The surface this nanobody covers on bacterial N-formylglutamate amidohydrolase is formed mainly by the end of one helix, a second helix near the C terminus, and the loops and tail beside them. Every structure and outcome described here comes from a computer prediction of the interface, and none has been measured.

Target sequence: MTQTKIDTLYYTLTRGDSPLVAAAIHNGHEVRHDLKDLFYLTPDERLRQENPYTGRWANLTDNQIIAYYSRFELDLNRPPEKAVYRKPEDAWGLQVWKEELPEEMVEESVGRYERFYKDVKQMLTKLVKDHGCLIVYDLHTYNHKPEGPEGKAADPDENPEVNIGTSNMNREKWAPVVEALTHSLSSYNYRGRHLDVRENVKFKGGHFVHWIHDLFGDDVCAMSISFKKFFMDEWTGEPDEIQVHEIKAALEQTTKPVLKALTEVCQV

Starting nanobody: QLQLVESGGGLVQAGGSMRLSCAASGSVGGRLTGWHRQAPGKQRELVAAIISGITSYDDSVKGRFTISRDNTKNTVYLQMNSLKVEDTAVYYCARKRPFGGGLAYWGQGTQVTVSS

Here is the predicted structure of the unmutated complex.
Amino acid sequence: MTQTKIDTLYYTLTRGDSPLVAAAIHNGHEVRHDLKDLFYLTPDERLRQENPYTGRWANLTDNQIIAYYSRFELDLNRPPEKAVYRKPEDAWGLQVWKEELPEEMVEESVGRYERFYKDVKQMLTKLVKDHGCLIVYDLHTYNHKPEGPEGKAADPDENPEVNIGTSNMNREKWAPVVEALTHSLSSYNYRGRHLDVRENVKFKGGHFVHWIHDLFGDDVCAMSISFKKFFMDEWTGEPDEIQVHEIKAALEQTTKPVLKALTEVCQV
Amino acid sequence: QLQLVESGGGLVQAGGSMRLSCAASGSVGGRLTGWHRQAPGKQRELVAAIISGITSYDDSVKGRFTISRDNTKNTVYLQMNSLKVEDTAVYYCARKRPFGGGLAYWGQGTQVTVSS
């Protein structure tokens, strides 16, 4: 039972024996030292756009990809030409930087982005060679209280508690896997109720899952799993620790039925 | 090329037991492996599959058949208990071919005949 680990200041890759990978690529809040004084956004403003606690969920399996970079240093869920937010137009109107970043600093961030993707490609390539098929959980969270912590929440009809994103996969082939994940999450007894789990309502998938499917084709099923921040205050970052634990338990319960579906889909 | 050799088939009476083996000529790790069967006049069907210790079974064999793996012998087994006449078929072992566009390596098959 040997795991192989790449451990840097900015991400940890852990490779074990399972055909299931869990990734938390927006988990990070760290910024490198020479960027700290260049941000116009405060640390709390950055934190609201990041996905804290997703890294705690990634050990649901033996293969983990956990990023510690803030998306505002480099966004691992965008293509390389868009990985660095440079102007407010790049960041939904947010002024990220006090002044336009020097090109050398942008190039440094892009270099770190490229190193991450190179290491992940090597990890996933080895797992595909070892198992023949692979499933990736791309773990995210998302905001639903745009008017502040005491303001009106976004419409729940348009904002599921869990959004399963399935863009650019072979959806017909992978239907049993997607259905196993969705059913397991929605059937979990979440503190006396069931989670609202829906496919492709809020999000369909970002660059990370698209890149995986482009590179590995029908050998890998990557699904983005996005939890609405019902379990935390999105403005302060404060979690309900019981709910953080329960979400991990819900995800752990999915692994057996999802892997059973994998054995049925990939055999032929 | 990877070669798969099935063994252990033969004649058995209904209610009996039999173990099939699928040995590989090279190391394949935890790679997805399946047992299929094809009865006369019927299509080949997946019976059981294993990847890294996770198993699945067709409903017709659940509780009676067990798939398992011995990594030290590079061999996958199918233990068949409470055999029925309907289990009569040629049994094939297949292993997933990585990067092969859905292709697999197949063995030549072993006959299992269950008599009443």

Residues are numbered sequentially along each chain, without an antibody numbering scheme. Each mutant is made from, and compared with, the current lead, which at first is the starting nanobody.

What does p.Arg31Gly do in CDR1, where the arginine hydrogen-bonds to the backbone of target Lys129 and Asp130 and rests against His131?

Predicted binding is improved, and the mutant becomes the current lead. Glycine only grazes target Asp130 and His131. Elsewhere, binder Arg95 gains a hydrogen bond to the Asp130 backbone, and binder Ser56 stops packing against target Lys260. Glycine's flexibility may help the binder settle around the helix end.

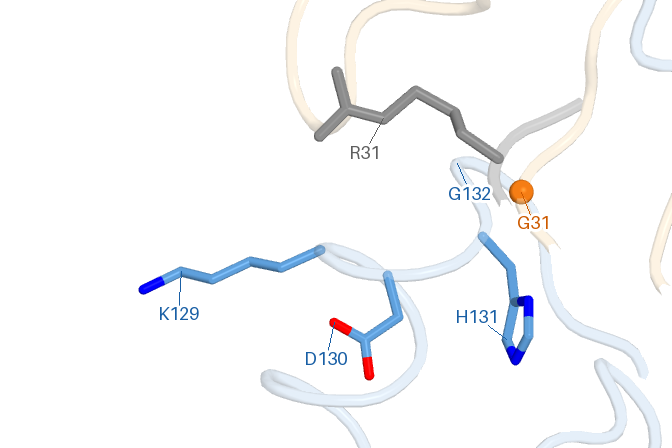
The p.Arg31Gly site, with the old side chain in gray, the new residue in orange, and target Lys129, Asp130, His131 and Gly132 in blue. In every panel, a dashed line is a polar contact in that particular model; the text counts only contacts that most of the models share.

Binder Leu32 shares a backbone hydrogen bond with target His131 and leans on Cys266. How does p.Leu32Ala fare?

The calculation favors it, so it is kept. Alanine preserves both interactions, while binder Gly34, Ala49 and Ile51 gain contacts with target Gln267, Thr263 and Leu262, respectively. Some packing against target Pro19 and Val268 is lost. A smaller side chain plausibly allows a closer fit to the C-terminal helix.

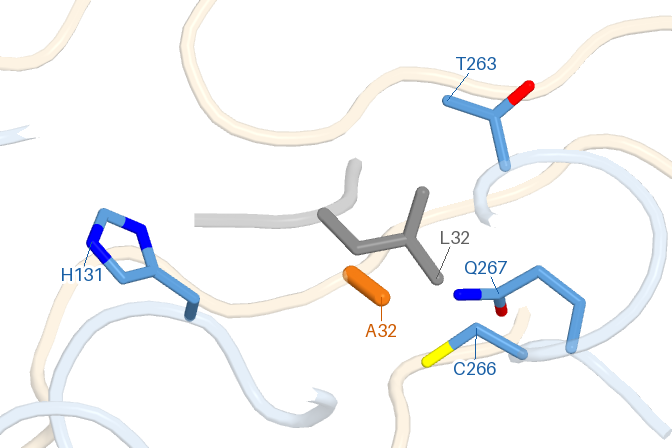
The p.Leu32Ala site with target His131, Thr263, Cys266 and Gln267.

What if p.Thr33Met and p.Ser56Ala come together? Binder Thr33 just brushes target Gln267, while Ser56 in CDR2 lies against target Lys260 and Glu264 and hydrogen-bonds to Thr263.

The pair is computed to be favorable, and both are carried forward. Met33 also just brushes Gln267, and Ala56 sits against Thr263 and Glu264 without the hydrogen bond. Target His131 gains a hydrogen bond from the backbone of binder Gly30 and packing from Ile51, though a few contacts near the target's C terminus lapse. A better hold on His131 may explain the gain, but neither substitution can be credited alone.

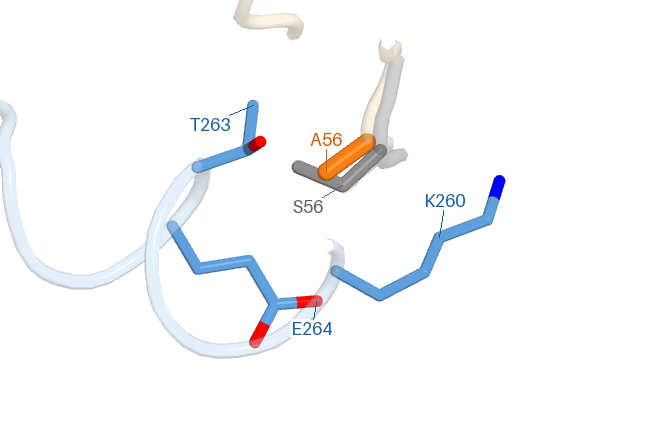
The p.Ser56Ala site with target Lys260, Thr263 and Glu264.

In CDR3, Phe99 nestles against target Thr125, Val128, Lys129 and Phe216, and its backbone hydrogen-bonds to Asp219. What follows from p.Phe99Asn?

Predicted binding is greatly reduced, and phenylalanine stays. The mutant cannot be placed reliably on the target. A small polar amide is probably a poor replacement for a ring covering this largely nonpolar patch.

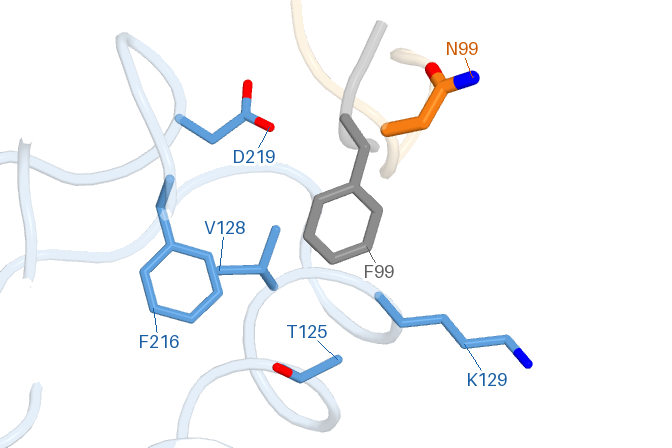
The p.Phe99Asn site with target Thr125, Val128, Lys129, Phe216 and Asp219.

How does the interface respond to p.Met33Lys, given the methionine's glancing contact with target Gln267?

The calculation strongly disfavors it, and the current lead stands. Lysine finds no lasting partner on the target, binder Gly30 loses its hydrogen bond to target His131, and binder Pro98 comes off target Val128. Methionine may therefore act indirectly, supporting a loop shape that a charged residue does not.

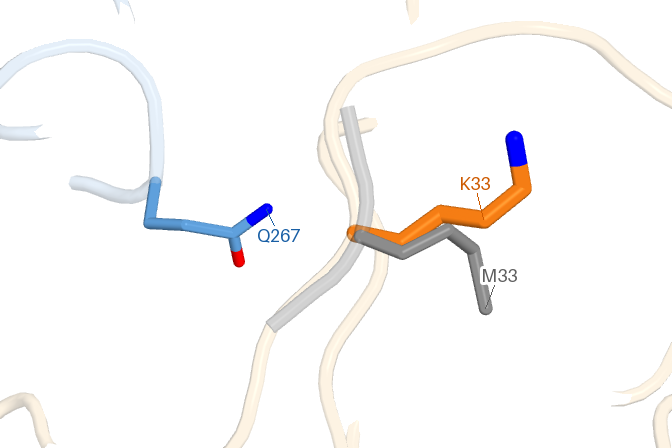
The p.Met33Lys site with target Gln267.

In the current lead, Gly31 makes a backbone-to-backbone hydrogen bond with target Asp130. What is the effect of p.Gly31Lys?

Predicted binding is essentially unchanged, so glycine remains. Lysine hydrogen-bonds to the backbone of target Lys129, as arginine does in the starting design, perhaps trading one bond for another. Since lysine is tolerated, length and positive charge alone seem not to explain the earlier gain from removing arginine.

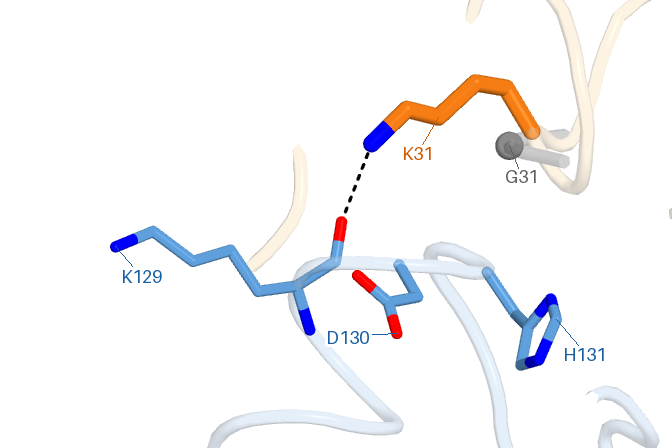
The p.Gly31Lys site with target Lys129, Asp130 and His131.

What happens when p.Met33Thr is paired with p.Ser52Gly? Binder Met33 skims target Gln267, and Ser52 in CDR2 lightly touches target Asp17 and His131.

This mutant is computed to be highly unfavorable and is dropped. Thr33 has no stable target contact, while Gly52 grazes target Asp17, Pro19 and His131. The bond from binder Gly30 to His131 again disappears. That fits a supporting role for methionine, although the glycine could also contribute to the loss.

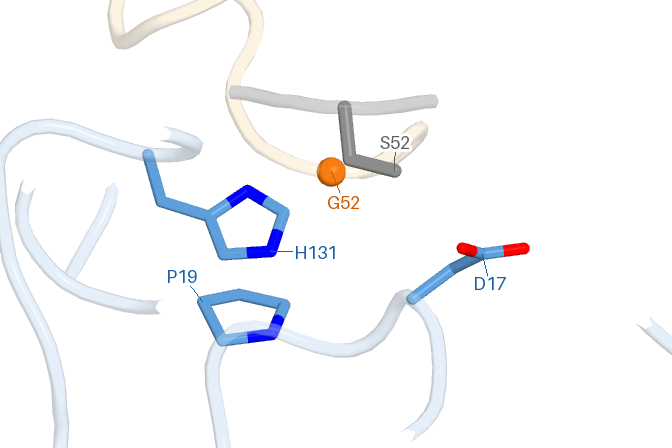
The p.Ser52Gly site with target Asp17, Pro19 and His131.

Ile54 in CDR2 rests on target Pro19 and Leu259. Where does p.Ile54Thr leave the design?

The calculation shows no clear preference, and isoleucine is retained. Threonine keeps the Leu259 contact and exchanges Pro19 for target Lys260. Both side chains branch at the beta carbon, and threonine's methyl group may supply enough nonpolar surface here.

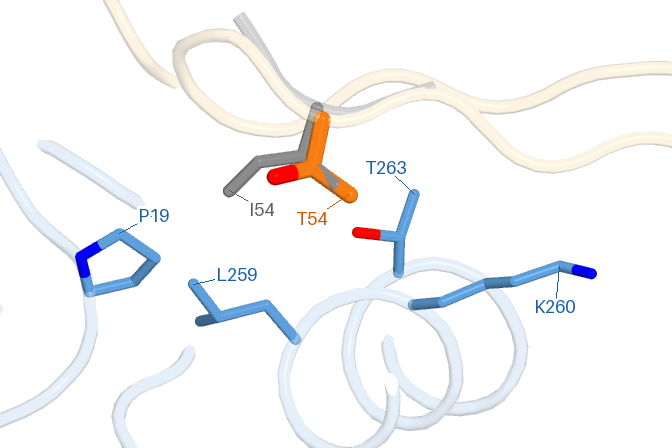
The p.Ile54Thr site with target Pro19, Leu259, Lys260 and Thr263.

Binder Ala56 lies against target Thr263 and Glu264, whereas Arg97 in CDR3 has no persistent target contact. What do p.Ala56Val and p.Arg97Glu do together?

They sharply reduce predicted binding, and neither is kept. Valine adds packing against target Lys260, and glutamate does not engage the target, so the contacts do not explain the result. Crowding at position 56 or charge reversal in CDR3 could be responsible, and this mutant cannot separate them.

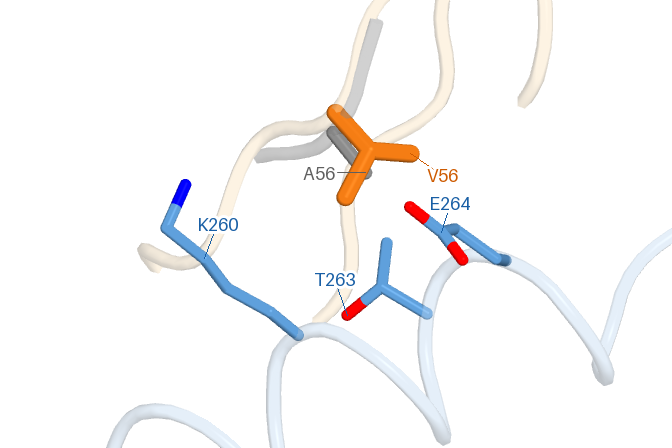
The p.Ala56Val site with target Lys260, Thr263 and Glu264.

What comes of p.Gly34Asp, at a CDR1 glycine that only just reaches target Gln267?

It is heavily disfavored by the calculation and is set aside. No dependable bound arrangement emerges. There may be too little room for a side chain here, especially a carboxylate that is costly to shield from water.

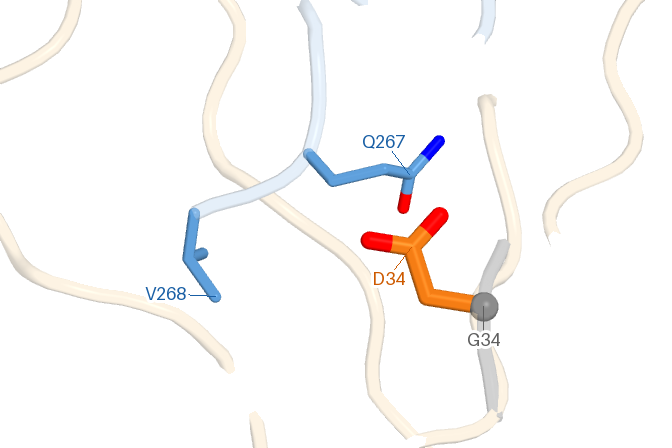
The p.Gly34Asp mutant laid onto the earlier design's pose, with target Gln267 and Val268.

The backbone of binder Gly30 hydrogen-bonds to target His131. How does p.Gly30Tyr compare?

Predicted binding is reduced, so glycine stays. Tyrosine lies against target Asp17 and His131, but the hydrogen bond is gone. The new packing apparently fails to repay a bond that may depend on glycine's backbone freedom.

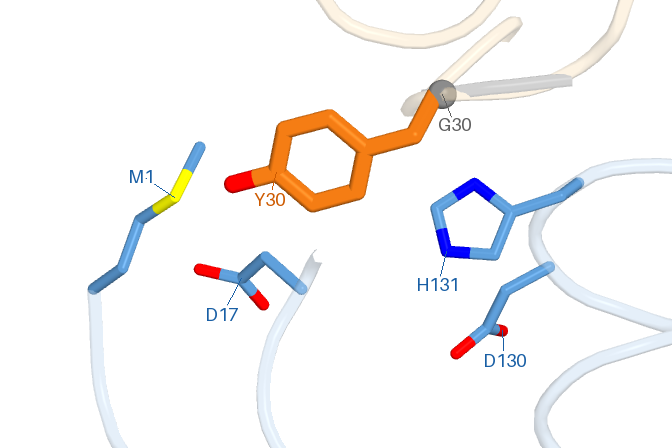
The p.Gly30Tyr site with target Met1, Asp17, Asp130 and His131.

Next door in CDR1, Gly29 makes no consistent contact with the target. What does p.Gly29Lys bring?

The substitution is computed to be favorable and joins the current lead. Lysine makes only marginal contact with target Asp130. Attraction between their opposite charges, or a less floppy loop, may help, but so faint a contact leaves the cause uncertain.

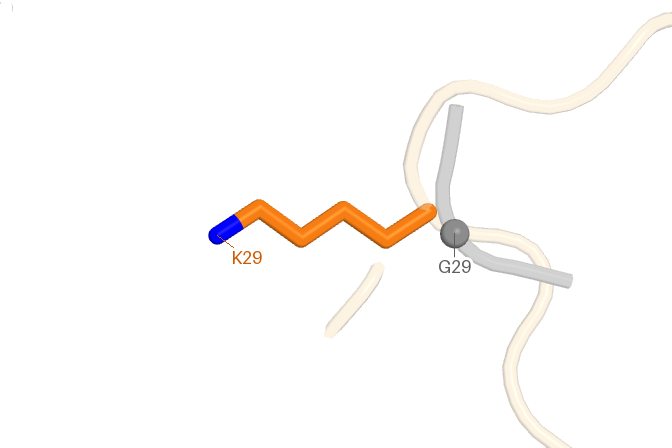
The p.Gly29Lys site, with no target residue near enough to be drawn.

Binder Ala32 is joined to target His131 by a backbone hydrogen bond. What is the result of p.Ala32Ile?

A large reduction in predicted binding follows, and alanine is retained. Isoleucine keeps the bond and adds packing against target Cys266 and Gln267, but binder Ala49 and Lys96 lose their contacts with target Thr263 and Gly132, respectively. Like leucine, it probably acts as a wedge that holds neighboring parts of the interface apart.

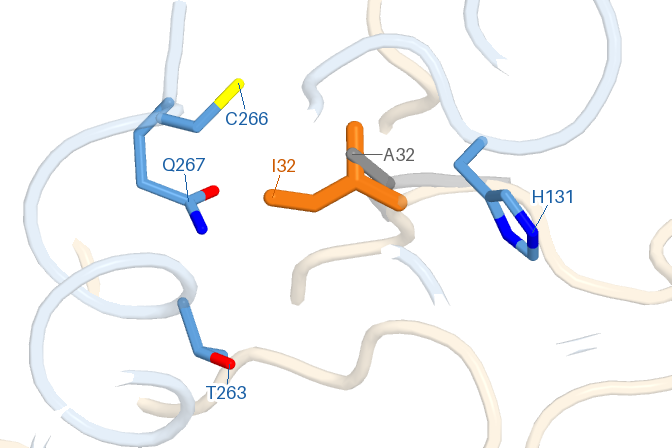
The p.Ala32Ile site with target His131, Thr263, Cys266 and Gln267.

Leu103 in CDR3 has no regular partner on the target. How does p.Leu103Tyr turn out?

The calculation disfavors it, and leucine remains. Tyrosine scarcely reaches target Val268, which does not account for the loss. The larger ring might disturb the shape of CDR3.

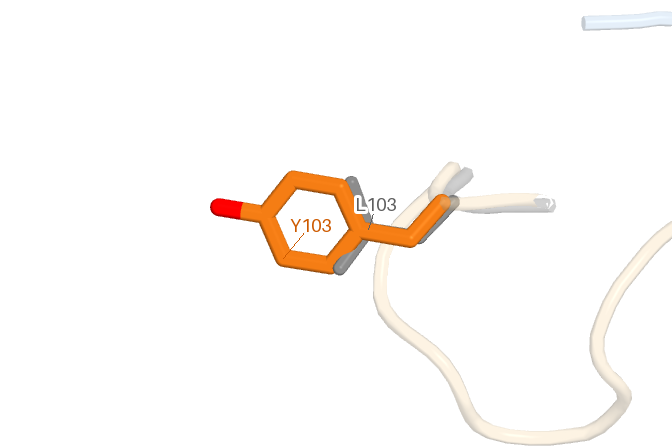
The p.Leu103Tyr site, with no target residue within drawing range.

The best design overall carries p.Gly29Lys, p.Arg31Gly, p.Leu32Ala, p.Thr33Met and p.Ser56Ala. Its predicted binding is greatly improved over the start, and its interface is modelled with confidence.

Final sequence: QLQLVESGGGLVQAGGSMRLSCAASGSVKGGAMGWHRQAPGKQRELVAAIISGITAYDDSVKGRFTISRDNTKNTVYLQMNSLKVEDTAVYYCARKRPFGGGLAYWGQGTQVTVSS

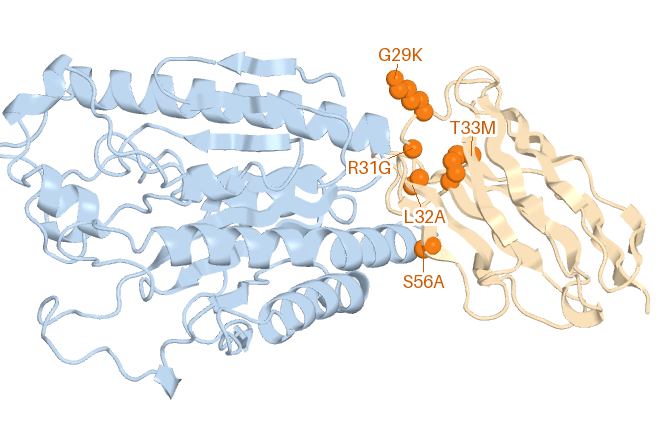
The whole final complex, with the target in pale blue, the binder in pale orange, and side chains that differ from the start as orange spheres.

The predictions favor a binder whose CDR1 meets target Asp130 and His131 through backbone hydrogen bonds. That means glycine at binder position 30, glycine or lysine at 31, and a small side chain such as alanine at 32. Lysine at 29 and methionine at 33 suit this loop despite hardly touching the target.

In CDR3, they favor a large nonpolar side chain such as Phe99 over the patch around target Val128 and Phe216. The modelled interface also includes a salt bridge from binder Lys96 to target Asp219, binder Ile51 packed between target Pro19, His131 and the C-terminal helix, and binder Trp106 against target Val268, though no mutant tests these positions. Binder position 54 accepts isoleucine or threonine, while alanine at 56 is supported only as part of a pair.

The choices to avoid in the binder, by these predictions, are bulk at 32, aspartate at 34, lysine at 33, a small polar residue at 99, and tyrosine at 30 or 103. On this surface, extra side-chain packing is often computed to be worth less than the fit it appears to disturb.